Side-chain replacements in a nanobody designed against TnpV

The starting design is a nanobody (VHH) modelled against a largely helical surface of the TnpV protein from Bacillota. Every structure and outcome here is a prediction, with no affinity measurement behind it.

Target sequence: MKELTYNQVGDYLMPNLKAEEPIFNSRYARMRYNYLKTNYPAHLLALKAKNKLNKHLKTVNQEAMQKIEILMEELLKKQPAPDKETHQMKWVQHMNKLKAQAEEIILKEIIYN

Starting nanobody: EVQLVESGGGVVQPGGSLRLSCAASGFELYEATMSWVRQAPGKGPEWVSSIMFGRIGYLYADSVKGRFTISRDNSKNTLYLQMNSLRPEDTALYYCARDADYNPLGGFGVSSQGTLVTVSS

Predicted complex (target, then binder):
């Protein structure tokens, strides 16, 4: 019988099973993982044990990025960007500002759900 | 661990071409705004090109427009800079950088060490 090790997930001790490791390269996947770890550790454990965690995180990240791209188009119509050719720095700052607005929406609608 | 590793520099004659590569690990390129920056001997850094997160768009410095093309391959998580019609003034250390996520000051959070491009006869 192999010796089990344990790790802490929120307030819950979880056996260190040889399930798929979470994918942390994607921003919204990491945010979703941290949200589940803090607020729903039993659900996180169930996803890990069923080998469904990485698919869930990847799906959530894809939905978030798709929504951000849609929101960027909508936000640009309401808040047009400065001239890209003559105000390159301000154009980049404007696009990053709109990304932050879109991100706030997807956090509420997709990540912290 | 976020890392950027560039390659493709070298010596080329005027009018020649080079393609620089920047392999990313620890994050997905598609989610980030990425830039190429160069620094010529004895000068400060000069922004060359950026590719914005998602499918938002691209930017080029006036000095390289029409000659350089920025792109990325999401399946390889690699950023590219295709440099055509190279001139001696393009001689510089080139590095790729990830813009800091939501930074109103526009700074770079992570950068590569750089690859030397020399354009000379």
């Amino acid at each position: 019988m192999k010796e089990l090790t344990y790790n802490q997930v929120g307030d819950y001790l979880m056996p260190n099973l040889k399930a798929e490791e979470p994918i942390f390269n994607s921003r919204y996947a990491r945010m979703r993982y941290n949200y589940l770890k803090t607020n729903y550790p039993a659900h996180l454990l169930a996803l890990k044990a069923k080998n469904k965690l990485n698919k869930h995180l990847k799906t959530v990240n894809q939905e978030a990025m798709q929504k951000i791209e849609i929101l960027m188009e909508e936000l640009l119509k309401k808040q047009p960007a400065p001239d890209k050719e003559t105000h390159q720095m301000k154009w980049v700052q404007h696009m990053n500002k709109l990304k932050a607005q879109a991100e706030e929406i997807i956090l509420k609608e997709i990540i912290y759900n | 661990e976020v890392q950027l590793v560039e390659s493709g520099g070298g010596v080329v004659q005027p009018g020649g071409s080079l393609r620089l590569s920047c392999a990313a690990s620890g994050f997905e390129l598609y989610e980030a705004t990425m830039s190429w920056v160069r620094q010529a001997p004895g000068k400060g850094p000069e922004w060359v090109s950026s590719i914005m997160f998602g499918r938002i768009g691209y930017l080029y410095a006036d000095s390289v427009k029409g000659r350089f093309t920025i792109s990325r391959d999401n399946s390889k998580n690699t950023l590219y800079l295709q440099m055509n019609s190279l001139r001696p003034e393009d001689t510089a250390l080139y590095y790729c950088a990830r813009d800091a996520d939501y930074n109103p000051l526009g700074g770079f959070g992570v950068s590569s060490q750089g690859t030397l491009v020399t354009v000379s006869s």

Residues are numbered sequentially along each chain, not by an antibody scheme. In the binder's first loop, Glu28 lies against target Asn25 and Ser26, Tyr30 hydrogen-bonds to target Glu69, and Glu31 reaches target Arg27, Asn61 and Lys99. Binder Met52, Phe53, Ile56 and Leu59 cover a hydrophobic patch that includes target Met72, Trp91, Val92 and Met95. The backbones of binder Tyr58 and Tyr60 hydrogen-bond to target Lys84 and Gln88. Binder Arg55, Lys65 and Asp101 form salt bridges with target Glu69, Glu85 and Arg27, respectively. Each round is compared with the baseline, the best design up to that point.

Round 1 tries F53L+G54R, and the pair is predicted to be neutral. Binder Phe53 rests on target Met72 and Lys99, while Gly54 only grazes target Glu69. Neither Leu53 nor Arg54 keeps a consistent contact, and the nanobody sits differently on the target. The contacts do not explain why the ranking holds, and the baseline is unchanged.

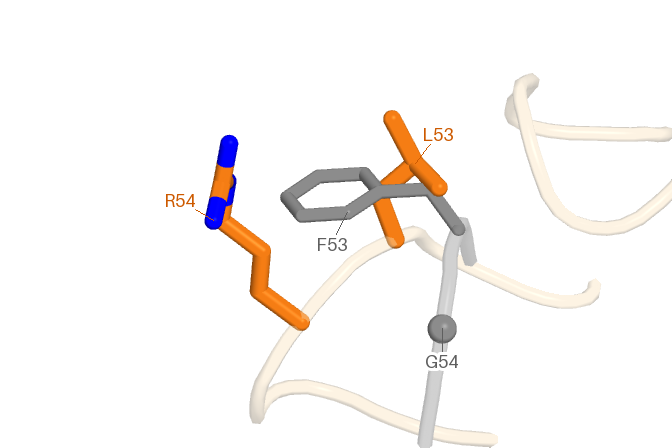
F53L+G54R with the old binder laid onto the new pose, old side chains in gray and new in orange; target residues, blue in the close-ups, are too distant to be drawn here. Here and below, any dashes link polar atoms that lie close in one sampled model; the text goes by what most predictions agree on, which may be fewer bonds.

In round 2, M52L ranks worse. Binder Met52 lies against target Trp91, Val92 and Met95, whereas the leucine variant cannot be placed reliably. Both side chains are hydrophobic, so shape may be the difference: flexible, unbranched methionine can bend into a space that a forked leucine may not fit.

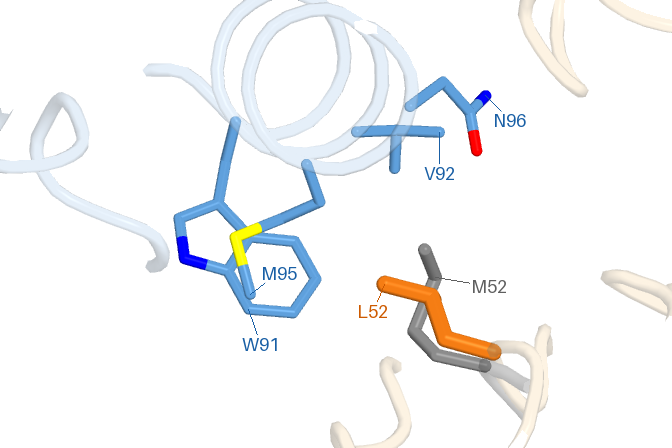
M52L with target Trp91, Val92, Met95 and Asn96.

E31N, in round 3, gives a poorer predicted binder. Binder Glu31 touches target Ser26 and Met65, hydrogen-bonds to Asn61 and the Arg27 backbone, and uses its own backbone to bond with Lys99. With asparagine, the binding mode becomes uncertain. A shorter, uncharged side chain probably cannot span the same polar partners.

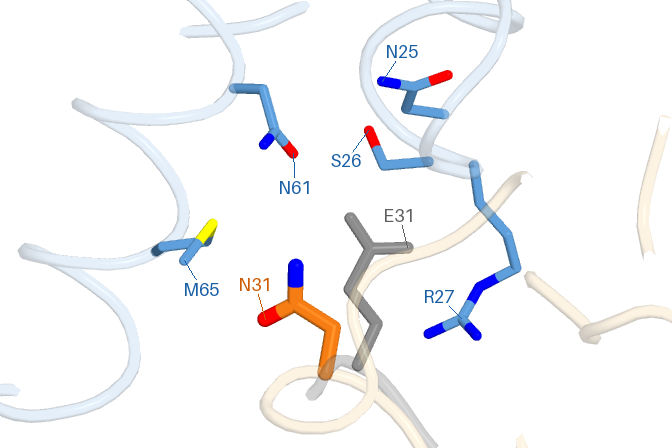
E31N with target Asn25, Ser26, Arg27, Asn61 and Met65.

Round 4 makes I56F, and predicted affinity rises. Binder Ile56 reaches only target Met72, while Phe56 also lies against Glu69 and Met95. The larger, flat ring appears to fill more of the space between the target helices, and methionines are good partners for aromatic rings. Binder Arg55 gains packing against target Glu69. The design advances despite losing the contact of binder Glu28 with target Asn25 through packing, the Glu31 hydrogen bond to target Asn61, and the Asp101 salt bridge to target Arg27. I56F enters the baseline.

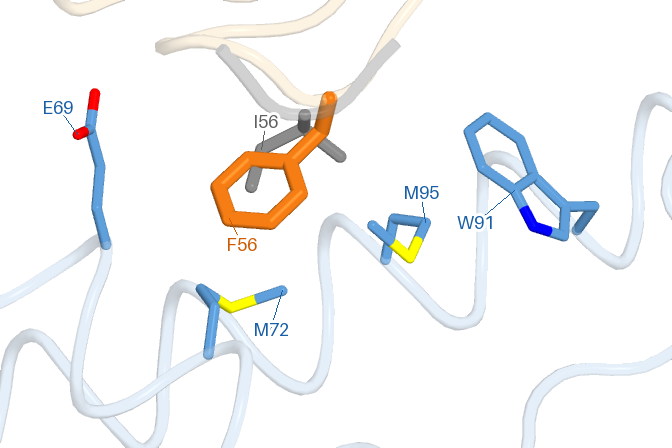
I56F with target Glu69, Met72, Trp91 and Met95.

With F56V in round 5, predicted affinity falls sharply. The replacement removes the ring that covers target Glu69, Met72 and Met95, and no dependable arrangement of the complex emerges. Valine is smaller even than the original isoleucine, which supports the idea that this position needs reach and bulk. Phe56 stays.

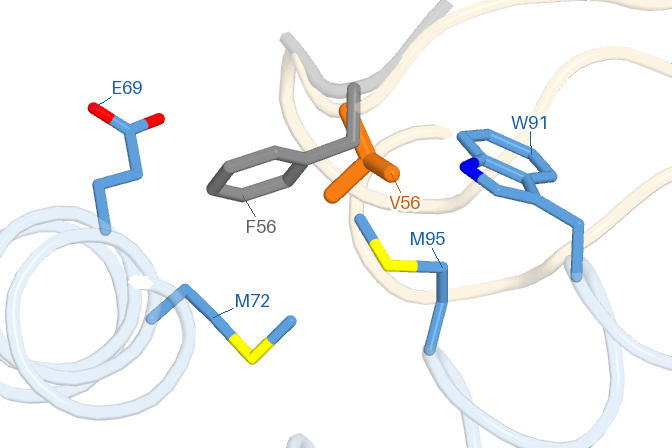
F56V with target Glu69, Met72, Trp91 and Met95.

Round 6 tests E28L, which ranks about the same. Binder Glu28 shares a backbone-to-backbone hydrogen bond with target Asn25 and leans on Ser26. Leu28 packs against both, without that bond. The acidic group seems to add little beside this target loop, and the replacement is not carried forward.

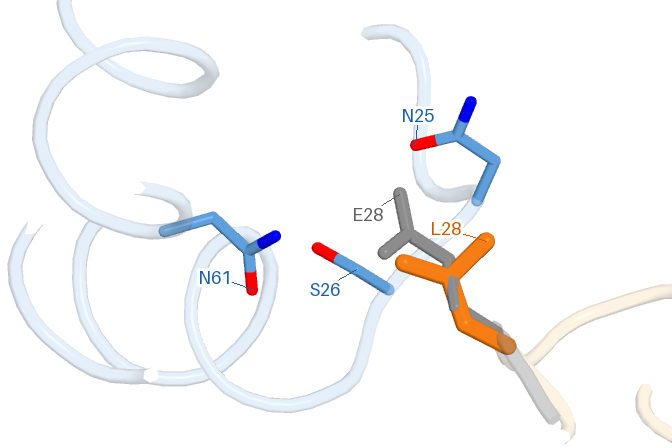
E28L with target Asn25, Ser26 and Asn61.

The round 7 replacement, F27R, is predicted to be deleterious. Binder Phe27 only brushes target Asn25 and Ser26, yet the arginine variant has no well-defined placement. Direct contacts explain little here. A phenylalanine at this position often supports a nanobody's first loop from within, so a charged residue may unsettle the loop that presents Glu31.

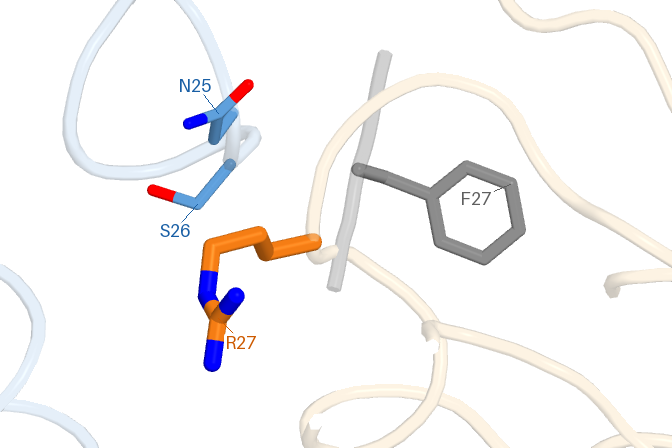
F27R, with the variant laid onto the earlier design's pose, beside target Asn25 and Ser26.

In round 8, A32L leaves predicted affinity essentially unchanged. Binder Ala32 is at the fringe of target Lys99, and the larger leucine engages it no further. Binder Glu31 regains its hydrogen bond to target Asn61, without a clear benefit to the ranking. The baseline keeps alanine.

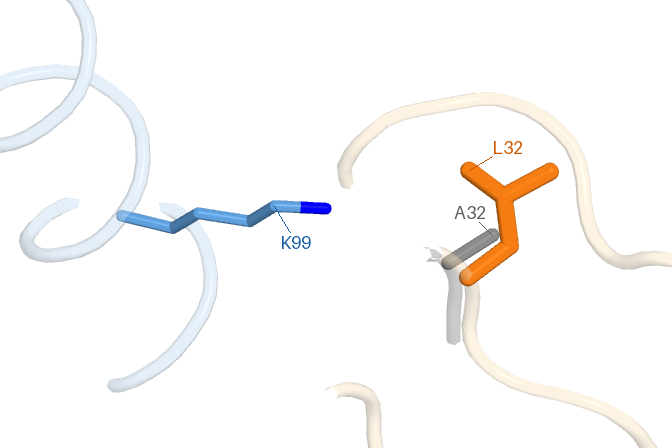
A32L with target Lys99.

Round 9 tries F56W, which is predicted to be neutral. Like phenylalanine, binder Trp56 covers target Met72 and Met95; it also extends to Glu73 and Leu76 and hydrogen-bonds to Glu69. Meanwhile, binder Tyr30 loses both its hydrogen bond and its packing with target Glu69, and binder Arg55 no longer packs there. The gains and losses may cancel. Either aromatic ring seems to suit the site, and Phe56 is retained.

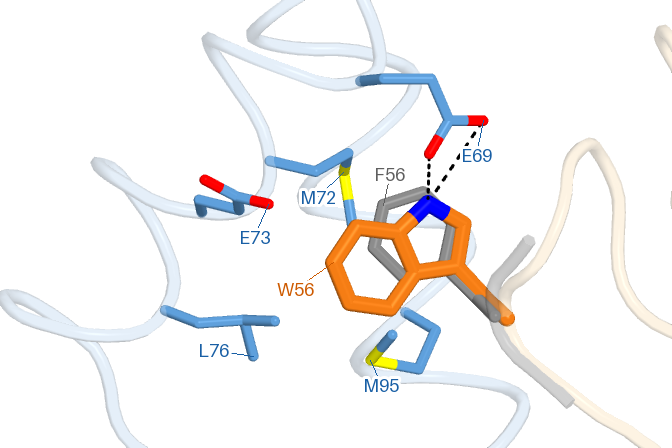
F56W with target Glu69, Met72, Glu73, Leu76 and Met95.

E31R+L59F, in round 10, ranks far worse. In the baseline, binder Glu31 bonds to the target's Arg27 backbone and to Lys99, and binder Leu59 fits against target Lys84, Gln88 and Trp91. The variant cannot be positioned with confidence. Arginine would bring positive charge toward basic target residues, and phenylalanine might crowd the site of Leu59. Round 3 shows that position 31 is sensitive, but either replacement could contribute.

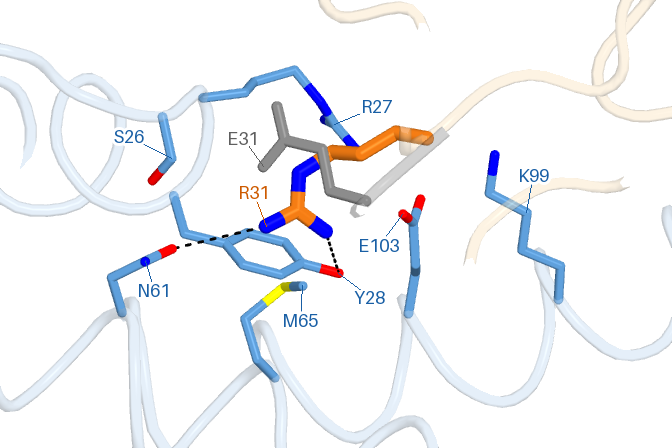
E31R with nearby target residues, including Arg27, Asn61, Met65, Lys99 and Glu103.

Round 11 combines F53Y+R55Y and yields a much poorer predicted binder. Binder Phe53 lies on target Met72, Met95 and Lys99, while binder Arg55 packs and forms a salt bridge with target Glu69. With both tyrosines, the model settles on no reliable complex. A hydroxyl at position 53 may be costly to bury among methionines, and Tyr55 cannot supply the charge pairing. This round does not separate the two effects.

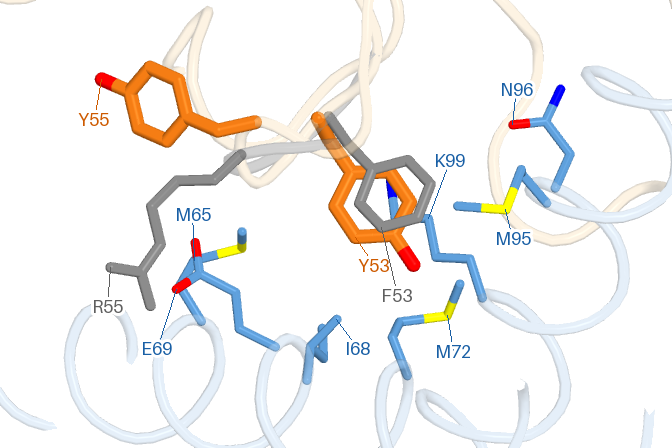
F53Y+R55Y, with the variant laid onto the earlier design's pose, among target residues including Glu69, Met72, Met95 and Lys99.

For Y30D+G57K in round 12, predicted affinity decreases steeply. Binder Tyr30 rests on target Met65 and Glu69 and hydrogen-bonds to the latter, and binder Gly57 just reaches target Lys84. The variant's placement is uncertain. Each replacement could put like charges together, Asp30 near target Glu69 and Lys57 near target Lys84, and losing glycine may also strain the binder's backbone. Neither can be singled out.

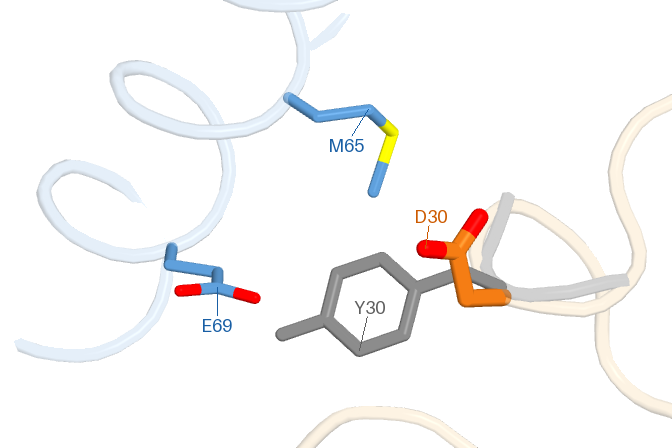
Y30D, with the variant laid onto the earlier design's pose, beside target Met65 and Glu69.

Round 13 makes Y58I+Y102L, and the design ranks worse. Binder position 58 keeps its hydrogen bond to target Lys84, as a backbone contact can when the side chain changes. Binder Tyr102 packs against target Ala100 in this baseline, but Leu102 finds no lasting partner. Binder Glu28 recovers its packing on target Asn25. The lost aromatic contact is a plausible cause, though an effect of Ile58 on the nanobody itself cannot be excluded.

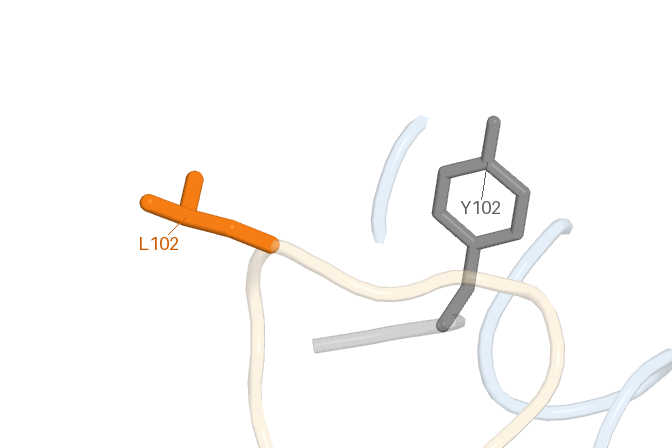
Y102L with the old binder laid onto the new pose and no target residue near enough to draw.

In round 14, L59I+G109D gives a far better predicted binder. Binder Ile59 meets the same target residues as leucine, Lys84, Gln88 and Trp91, and position 109 has no persistent target contact before or after. Elsewhere, binder Glu31 gains packing on target Arg27 and a hydrogen bond to Asn61, binder Glu28 gains packing on target Asn25, and binder Tyr30 loses packing on target Glu69. These modest changes do not readily explain so large a gain. Isoleucine might fit the surface more closely, or aspartate might influence the shape of the binder's third loop. Both replacements join I56F in the baseline, with the credit unresolved.

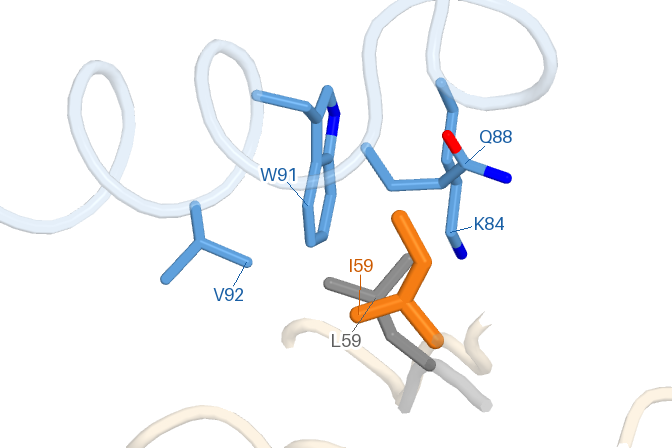
L59I with target Lys84, Gln88, Trp91 and Val92.

Round 15 tests D101Q, and predicted affinity falls. In the current baseline, binder Asp101 forms a salt bridge with target Arg27. Gln101 instead hydrogen-bonds to target Glu103, and neighbouring binder Tyr102 loses its packing against target Asn96. A neutral hydrogen bond appears to be an inadequate substitute for the charge pair, so Asp101 stays.

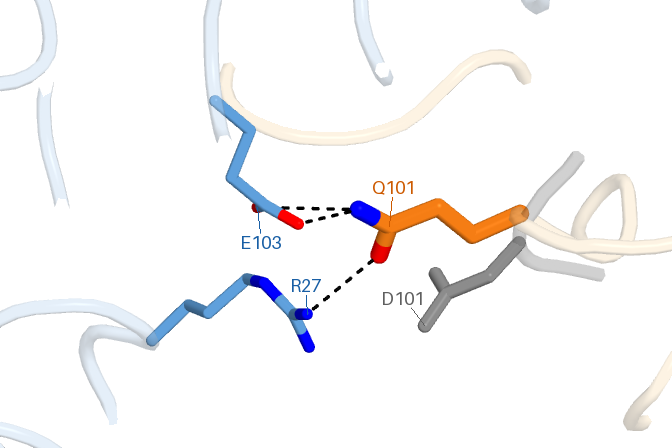
D101Q with target Arg27 and Glu103.

P104L, in round 16, is predicted to be beneficial. Binder Pro104 has no regular contact with the target, whereas Leu104 lies against target Trp91 and Val92 and makes a backbone hydrogen bond to Asn96. Leucine offers a longer hydrophobic side chain and frees the backbone from the proline ring, and both may help the third loop meet this helix. The nanobody also shifts: its Glu28 lets go of target Asn25 and Ser26, while its Val2, Tyr30 and Phe53 gain packing on target Asn25, Glu69 and Met65, respectively. P104L is carried forward.

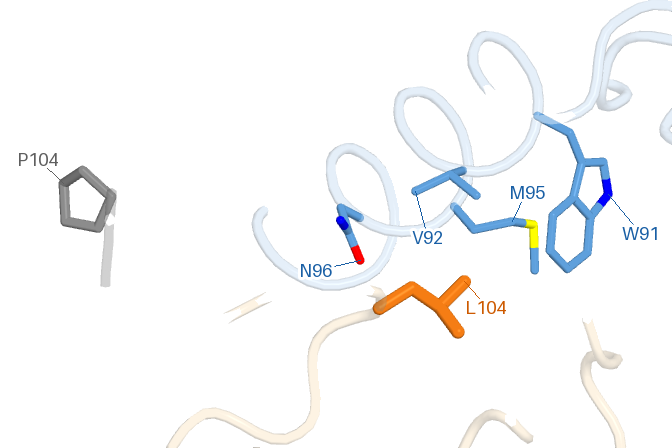
P104L with the old binder laid onto the new pose, beside target Trp91, Val92, Met95 and Asn96.

Round 17 tries Y30N, with little change in predicted affinity. Binder Tyr30 packs against and hydrogen-bonds to target Glu69, which Asn30 scarcely reaches. Those contacts seem dispensable in this baseline. The result suggests that losing the ring alone may not account for round 12, although the pose has shifted since then. Tyr30 is kept.

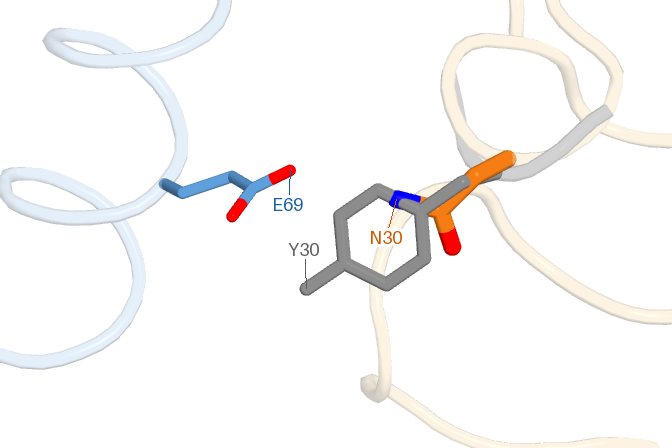
Y30N with target Glu69.

In round 18, N103S ranks about level with the baseline. Binder Asn103 rests on target Asn96 and hydrogen-bonds to Lys99, while the shorter serine only skims both. These polar contacts may offer little advantage over contact with water. The replacement is not adopted.

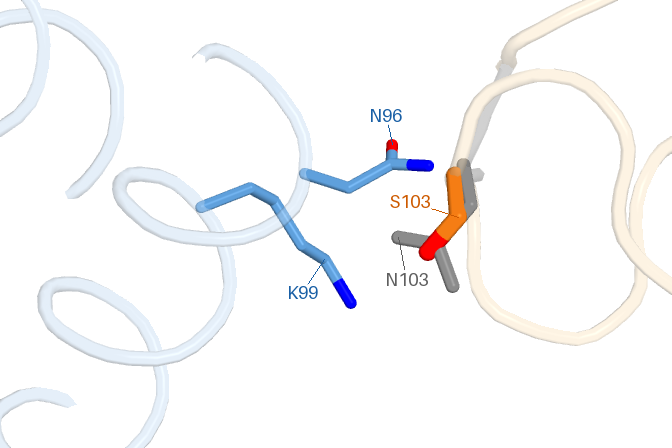
N103S with target Asn96 and Lys99.

The best design overall is the round 16 variant, carrying I56F+L59I+P104L+G109D. It ranks far better than the starting design, and its interface is predicted with confidence.

Final nanobody: EVQLVESGGGVVQPGGSLRLSCAASGFELYEATMSWVRQAPGKGPEWVSSIMFGRFGYIYADSVKGRFTISRDNSKNTLYLQMNSLRPEDTALYYCARDADYNLLGGFDVSSQGTLVTVSS

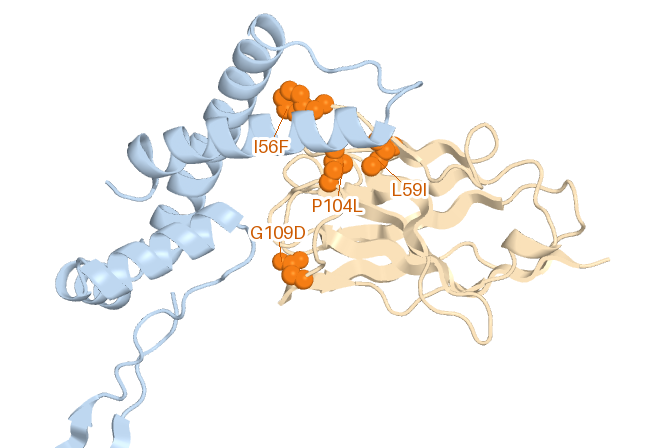
The whole final complex, with the target in pale blue, the binder in pale orange and the side chains that differ from the start as orange spheres.

Against this target, the predictions favor well-fitted hydrophobic coverage of the helical patch formed by Met72, Trp91, Val92 and Met95. On the binder, that means an aromatic ring at position 56, where phenylalanine and tryptophan rank alike, methionine rather than leucine at 52, and leucine rather than proline at 104. Ile59, against target Gln88, Trp91 and Val92, is favored together with Asp109, though their separate contributions are unknown.

Around that patch, the predictions favor binder Glu31 reaching target Asn61 and binder Asp101 paired with target Arg27; a neutral amide ranks worse at either position. Binder Phe27 is worth keeping despite its slight contact, while the case for Phe53, Arg55 and Tyr102 rests only on paired replacements. Binder positions 28, 30, 32 and 103 each tolerate the single replacement tried there. The predictions argue against a small side chain at 56 and, less certainly, against charges that match their target neighbours: an acid at 30 near Glu69, or a base at 31 near Arg27 and Lys99 or at 57 near Lys84.